# Editing an antibody Fv against an Aquimarina monooxygenase

A proline in a surface loop marked this site on the Aquimarina monooxygenase. Around it lay a methionine, a stretch of strand, leucines on a helix, and a charged loop.

Target sequence: MENSKAIVNLKFKSDLSTEELCEIAKRRKSILQNVKGLITLFCYTNEETNTIGGTYIFENLQLAHQYLGEFLTKGVGPEYGVIPMTLKIDVGCLKDEIIVGDR

Starting Fv: VH: QVQLQESGAGLVKPSETLSLTCGVAGGSIIDDYLSWIRQPPGKGLEWIGEIINVIIPIYNPSLKSRVTISVDTSKSQFSLKLSSVTAADTAVYYCARSQSYDDEPSGLAYWGQGTLVTVSS VL: DIQMTQSPSILSASVGDRVTITCRASQSIKSSLAWYQQKPGKAPTLVIYDASSLASGVPSRFSGTESGTEFTLTISSLQPDDFATYYCQQYRFYILTFGQGTKLEIK

Predicted starting complex, target first:
């Protein structure tokens, strides 16, 4: 069936401060380390647009969708102070990974 | 300028599947929150579910086992299927849309005109 | 699951009256509340969002306020076009819920 890694991009606006969001991220780190199929998560902010986001790499699309369903239904939005209806989600199959040199 | 319109059979037999389609005109649906709502005769509004950014459906827990919401982005349409219907599923069915841009109002700003679906032998 | 309780269920009033309709959430939803107007045989239309913001094209006689988990829709001077059923709706959570409705009737 689907055997490609999946990429999830989600972003939202929040009514919490950057400091409050950092504290939530610290508390959730152990939870995220135990999410089934999650390989990597990059968290980011964009102060110009007042948005917070995450880029996730999952083992497959099915596990990505499972996480997103749980994210949406288990009250994670209120915990992060998500301003309603500002959440945007994109999900795809990871087709190529290009690693450029040593760093 | 944004228009939504429901279509589908207005009469469904008990135990069969209710199937409706909502056409969305006046823009891309990819960034939208797309909802189905129903209203039994003489009663209030009941949220059936939504699909967020054409990717993730969320359903009313009381209906979850019988509901499927899906999207056809190439036709700018989204659909409702409700299985194993009974007379209790007789209602006017509405599709609705919320856009999640900075200047747009929160809440369901755009509604279809509604279509009555009767479940009867 | 969040319950939204409206009161009254039916409100009779005359043109020119000031009317208020209340909606109470079973838990905090902050300002994530909308009010809709629905006339018989028609789809609902958005009146208020974010508890107090007027939707586009809505007359200024409509206003919304909040105090804790209680929300109020006020029409300052009732017009004939305002006789309808009004619904509140919370959207703080992704499972959305409506109040049961308030029917505003001519006295």
């Amino acid at each position: 069936m689907e055997n490609s890694k999946a990429i999830v991009n989600l972003k939202f606006k929040s009514d919490l401060s950057t400091e409050e969001l950092c504290e939530i991220a610290k508390r959730r780190k152990s939870i995220l380390q135990n999410v089934k199929g999650l390989i990597t998560l990059f968290c980011y902010t964009n102060e110009e647009t007042n948005t917070i986001g995450g880029t996730y790499i999952f083992e497959n699309l099915q596990l990505a969708h499972q996480y997103l369903g749980e994210f949406l239904t288990k009250g994670v939005g209120p915990e992060y102070g998500v301003i309603p209806m500002t959440l945007k989600i994109d999900v795809g199959c990871l087709k190529d990974e290009i690693i450029v040199g040593d760093r | 300028q944004v228009q939504l319109q429901e279509s589908g059979a207005g009469l469904v037999k008990p135990s069969e599947t209710l199937s409706l389609t909502c056409g969305v005109a006046g823009g891309s649906i990819i960034d939208d929150y797309l909802s189905w709502i129903r209203q039994p005769p003489g009663k209030g509004l009941e949220w059936i579910g939504e699909i967020i950014n054409v990717i993730i459906p969320i359903y009313n827990p009381s209906l979850k086992s019988r509901v499927t919401i899906s999207v056809d982005t190439s036709k700018s349409q989204f659909s409702l299927k409700l299985s194993s219907v009974t007379a209790a599923d007789t209602a006017v069915y509405y599709c609705a849309r919320s856009q999640s841009y900075d200047d747009e109002p929160s809440g369901l700003a755009y509604w279809g005109q509604g279509t009555l679906v009767t479940v009867s032998s | 699951d969040i319950q939204m309780t409206q009161s009254p269920s039916i409100l009779s009033a005359s043109v020119g009256d000031r009317v208020t309709i209340t909606c109470r959430a079973s838990q905090s939803i902050k300002s994530s509340l909308a009010w809709y107007q629905q006339k018989p045989g028609k789809a609902p239309t958005l009146v208020i969002y974010d508890a107090s913001s007027l939707a586009s094209g809505v007359p200024s006689r409509f206003s919304g306020t909040e105090s804790g988990t209680e929300f109020t829709l006020t029409i300052s001077s009732l017009q004939p076009d305002d006789f309808a059923t009004y619904y509140c709706q919370q959207y703080r959570f992704y499972i959305l819920t409506f109040g049961q409705g308030t029917k505003l009737e001519i006295k």

All structures and binding outcomes here were computational estimates, and none was measured. Binder residues carry VH or VL, while unprefixed residues belong to the target. Numbering runs sequentially along each chain.

## VL Y to M at position 91 and Y to K at position 94

In CDR-L3, VL Y91 rested against the proline, P84, and VL Y94 against L72 and L87. Once both edits were in the sequence, predicted affinity was far lower, so the start remained the working design.

No reliable pose emerged. Losing a ring against proline and placing a charge beside two leucines could both have been costly.

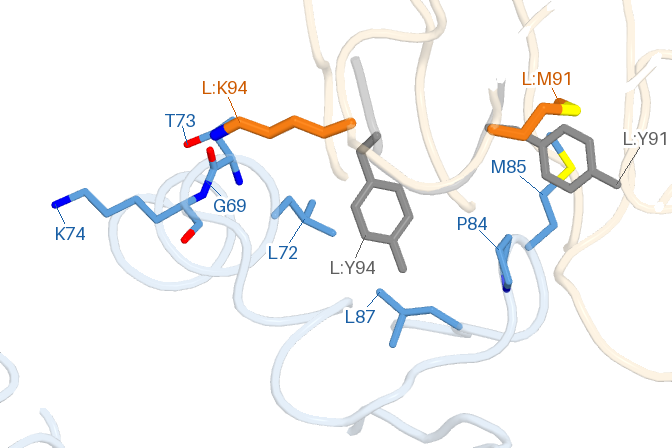
VL Y to M at position 91 and Y to K at position 94, overlaid on the earlier pose near L72, P84 and L87, with old side chains gray, new ones orange and target residues blue. Each close-up shows one of several predicted models, with close polar atoms joined by dashes; the discussion ignores those that don't recur across predictions.

## VH N to R at position 53 and S to W at position 100

VH N53 in CDR-H2 touched K88 and hydrogen-bonded to the I89 backbone, while VH S100 in CDR-H3 grazed M85, T86 and K88. Set against the working design, this variant was a weaker predicted binder and was dropped.

Its placement was uncertain. Arginine may have been repelled by K88, or tryptophan may have lacked room.

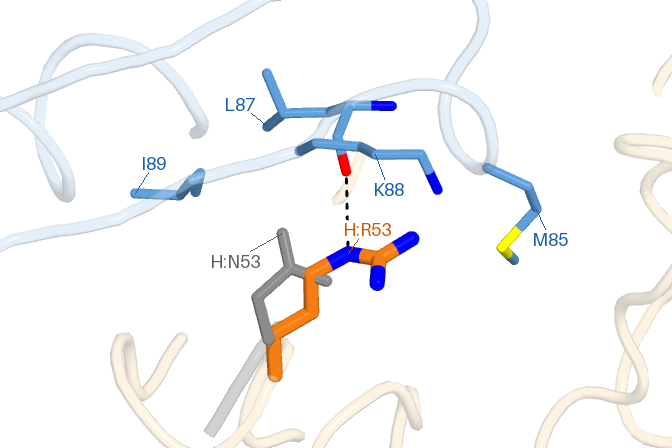
VH N to R at position 53, near K88 and I89.

## VH I to T at position 52 and VL R to L at position 92

VH I52 leaned on L72, and VL R92 formed a salt bridge with D15. In terms of modelled binding, the pair was a large step backward.

The complex could not be modelled confidently, but threonine offers less nonpolar surface, and leucine cannot pair with a carboxylate.

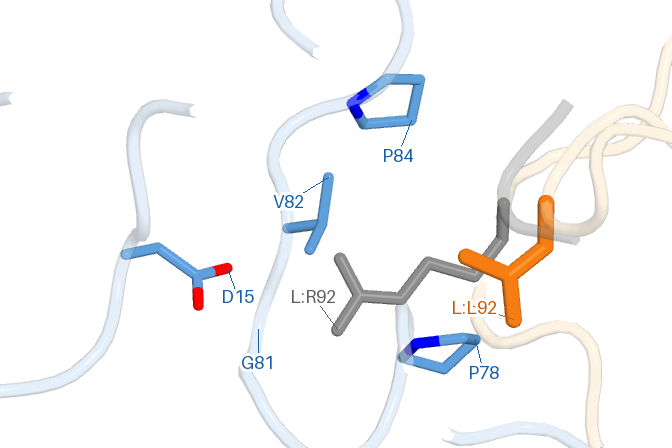
VL R to L at position 92, near D15 and P78.

## VH Y to L at position 33 and I to L at position 55

VH Y33 in CDR-H1 covered M85 and hydrogen-bonded to the L87 backbone. VH I55 lay across I89, D90 and V91. With these edits included, the Fv was expected to underperform the working design.

There was no dependable pose to inspect. Leucine's inability to replace the tyrosine hydroxyl was one plausible cause.

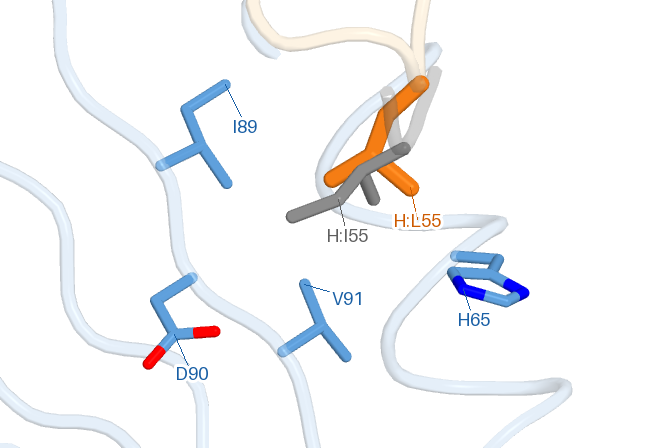
VH I to L at position 55, near I89, D90 and V91.

## VH I to V at position 55 and S to I at position 106

VH I55 contacted the strand from I89 to V91, while VH S106 only brushed P84. These edits were predicted to leave binding about unchanged and were not kept.

VH V55 retained I89 and V91, and VH I106 just reached M85. Contact with D90 therefore seemed dispensable.

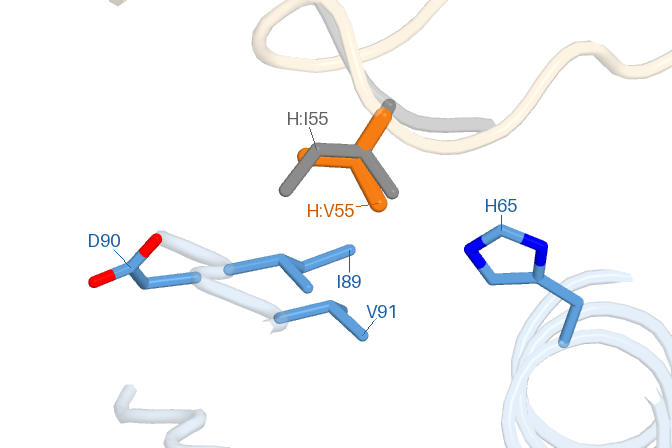
VH I to V at position 55, near I89, D90 and V91.

## VH Y to N at position 33 and I to T at position 56

VH Y33 engaged M85 and the L87 backbone, and VH I56 sat against the helical L68 and L72. With both edits in place, computed affinity fell sharply.

No convincing pose was found. Both replacements were smaller and more polar, probably a poor match for methionine and leucine.

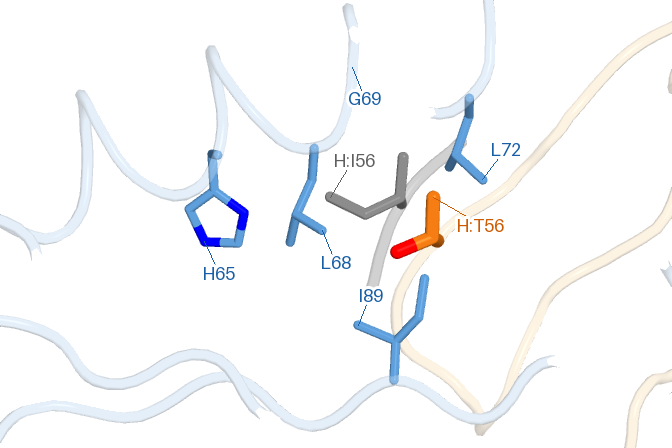
VH I to T at position 56, near L68 and L72.

## VL S to Y at position 32 and F to Y at position 93

VL S32 in CDR-L1 scarcely reached P84, and VL F93 lay on P78. Compared with the working design, this variant was a stronger predicted binder, and both edits were carried forward.

VL Y32 packed against P84 and hydrogen-bonded to D15, while VL Y93 stayed on P78. VL K30 added packing against D15, and VH I58 lost T73. The new ring and hydroxyl at VL position 32 offered the likeliest explanation, although neither edit was tested alone.

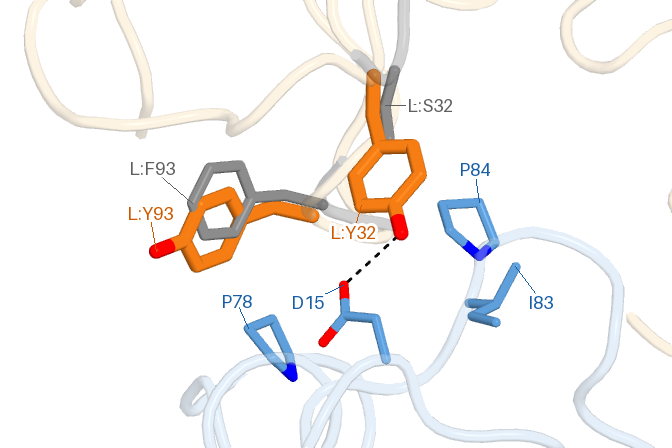
VL S to Y at position 32 and F to Y at position 93, near D15, P78 and P84.

## VH I to V at position 55 and VL Y to F at position 94

VH I55 now touched D90 and V91, and VL Y94 still met L72 and L87. For predicted binding, this pair was an improvement, and the variant became the working design.

VH V55 contacted I89 and V91, and VL F94 kept both leucines. Since the valine had appeared in a neutral variant, removing a hydroxyl from a greasy patch may have mattered more, though the backgrounds differed.

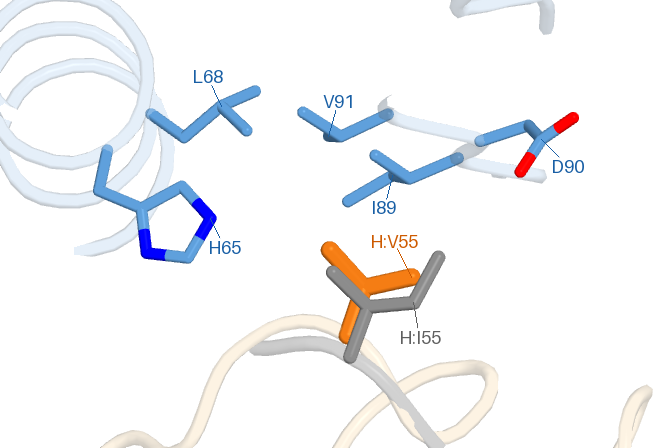
VH I to V at position 55, near I89, D90 and V91.

## VL R to F at position 92 and F to Y at position 94

By this point VL R92 rested on P78, while VL F94 met L72 and L87. As long as it carried these edits, the Fv was expected to trail the working design.

Both new residues kept those partners, and contacts with H65 and T73 appeared elsewhere, so the contacts did not explain the decline. The restored hydroxyl or the lost charge near D15 may have contributed.

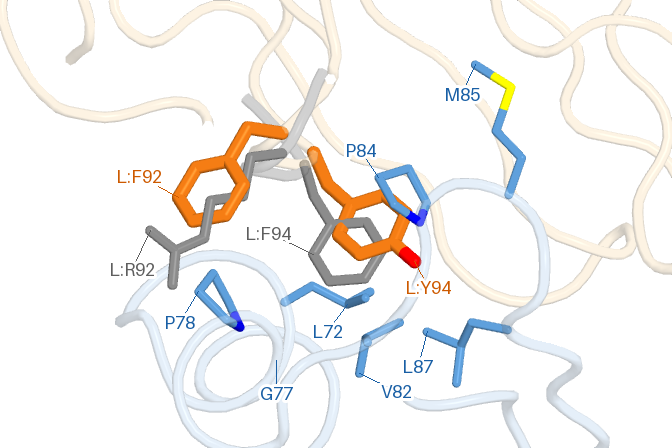
VL R to F at position 92 and F to Y at position 94, near L72, P78 and L87.

## VH N to Q at position 53 and VL Y to F at position 93

VH N53 hydrogen-bonded to the I89 backbone, and VL Y93 covered P78. Together, the edits were predicted to weaken binding greatly.

Yet VH Q53 bonded to the backbones of L87 and I89 and touched K88, while VL F93 kept P78. Nothing in these contacts accounted for the loss, although fitting a longer amide might have introduced strain.

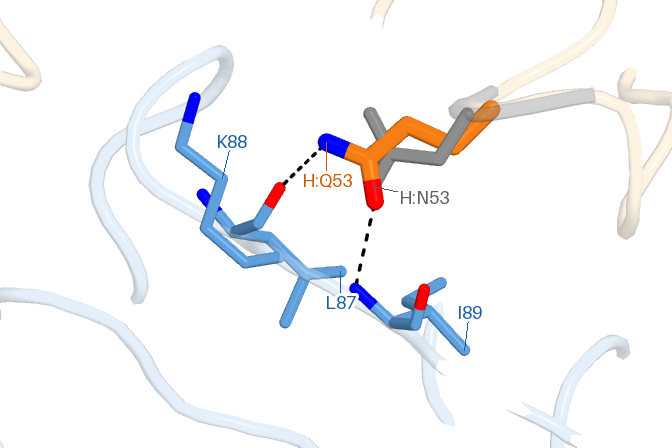
VH N to Q at position 53, near L87, K88 and I89.

## VH N to L at position 53 and VL F to A at position 94

VH N53 held the I89 backbone, and VL F94 spanned L72 and L87. Once both were replaced, predicted affinity was much lower.

VH L53 touched K88 and I89 without the hydrogen bond, and VL A94 reached only L72. The pose shifted, and VH I52 and VH I56 both left L72. Removing a polar anchor and a large ring together probably let the Fv slide.

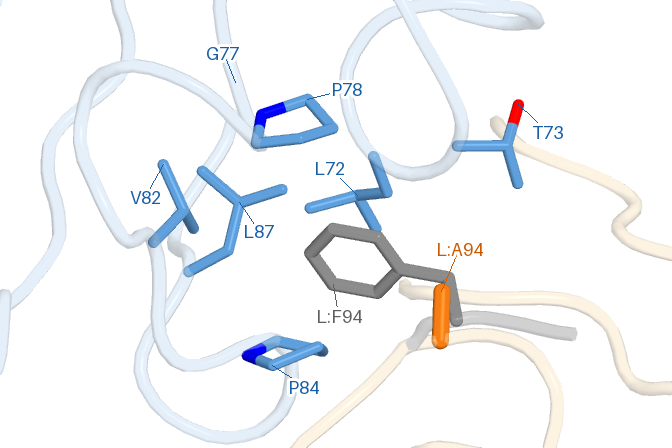
VL F to A at position 94, near L72 and L87.

## VH Q to V at position 99 and VL K to S at position 30

VH Q99 skimmed M85, whereas VL K30 packed against D15 and formed a salt bridge with it. Beside the working design, this variant was modelled as a weaker binder.

VH V99 made no lasting contact, and VL S30 hardly reached D15. The missing charge pair was the more likely cause.

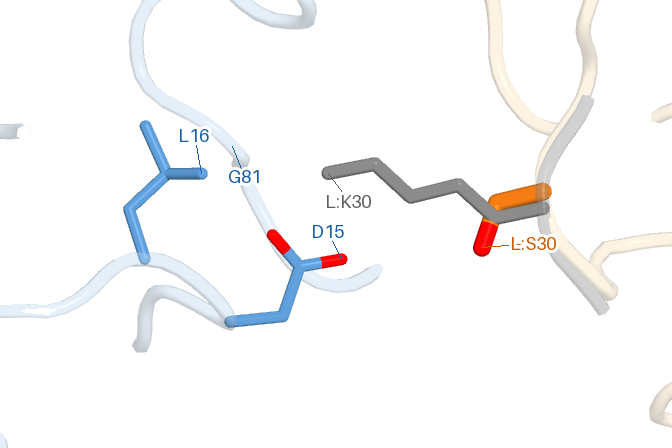
VL K to S at position 30, near D15 and L16.

## VL F to Y at position 94 and I to H at position 95

VL F94 sat on L72 and L87, with VL I95 against T73. In computed binding, these edits were a major setback.

VL Y94 traded L87 for P84, and VL H95 had no stable partner. The Fv shifted, VH I52 and VH I56 lost L72, and VL Y32 lost its bond to D15. Extra polarity beside the helix may have unsettled the packing.

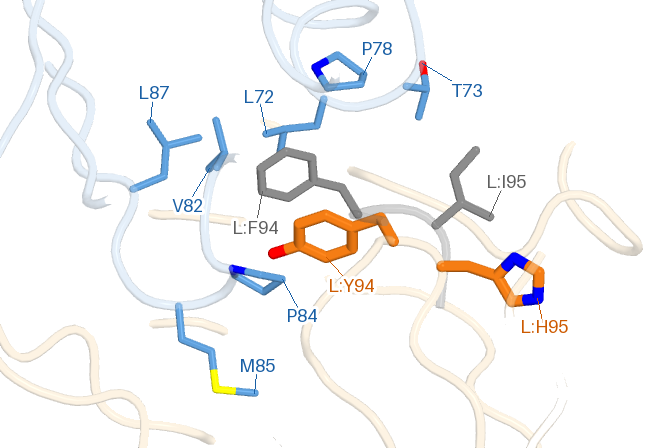
VL F to Y at position 94 and I to H at position 95, near L72, T73, P84 and L87.

## VH Y to N at position 33 and VL Y to F at position 93

VH Y33 held M85 and the L87 backbone, and VL Y93 lay against P78. With this pair included, the Fv was expected to fall far short of the working design.

VH N33 only grazed P84 and M85, while VL F93 stayed on P78. VL R92 regained its salt bridge, but VH I52 lost L72 and VL Y32 lost D15. Asparagine was probably too short, although the same VL edit had already featured in another large decline.

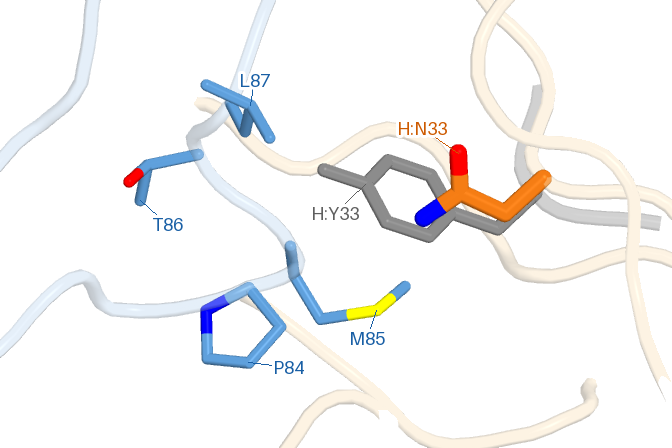
VH Y to N at position 33, near P84, M85 and L87.

## VH Q to K at position 99 and P to H at position 105

In CDR-H3, VH Q99 lightly touched M85, and VH P105 had no consistent partner. The edits were predicted to make little difference to binding and were not adopted.

VH K99 and VH H105 stayed equally peripheral, which probably explained the tolerance.

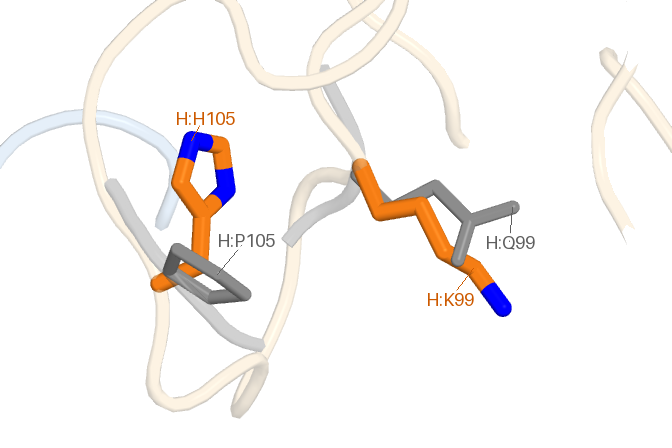
VH Q to K at position 99 and P to H at position 105, with no target residue close enough to draw.

## The resulting design and what the target favored

The best design combined VH I to V at position 55 with three VL edits: S to Y at position 32, F to Y at position 93 and Y to F at position 94. Its predicted binding was far better than that of the start, with moderate confidence in the interface.

Final Fv: VH: QVQLQESGAGLVKPSETLSLTCGVAGGSIIDDYLSWIRQPPGKGLEWIGEIINVVIPIYNPSLKSRVTISVDTSKSQFSLKLSSVTAADTAVYYCARSQSYDDEPSGLAYWGQGTLVTVSS VL: DIQMTQSPSILSASVGDRVTITCRASQSIKSYLAWYQQKPGKAPTLVIYDASSLASGVPSRFSGTESGTEFTLTISSLQPDDFATYYCQQYRYFILTFGQGTKLEIK

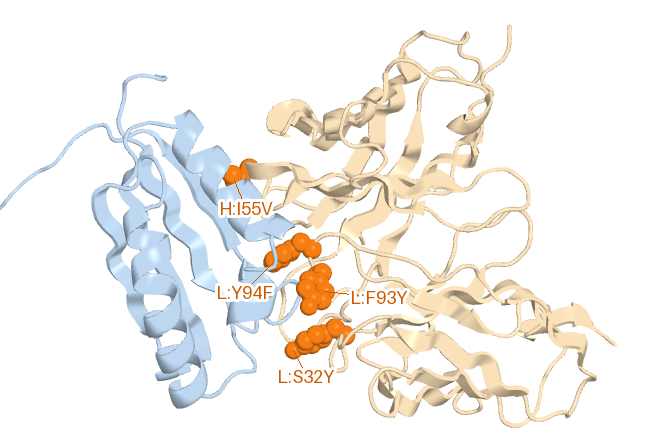
The final complex, with the target pale blue, the binder pale orange and side chains that differ from the start as orange spheres.

Because edits came in pairs, preferences at single positions remained inferences. Around L72, the predictions favored nonpolar side chains: VH I52, VH I56 and VL F94, with VL I95 beside T73. They favored aromatic rings against the prolines, with VL Y32 and VL Y91 on P84 and VL Y93 on P78.

Along the strand and the loop leading into it, the preferred design used VH Y33 and the short amide of VH N53 for backbone hydrogen bonds, and VH V55 for compact packing. In the charged loop, D15 paired with VL K30 and the VL Y32 hydroxyl, while K13 paired with VH D102, which was never varied.

The predictions argued against adding polarity beside the leucines, shrinking the contacting aromatics, replacing VH N53 or removing positive charge near D15. Extra contacts alone did not reliably signal a better design.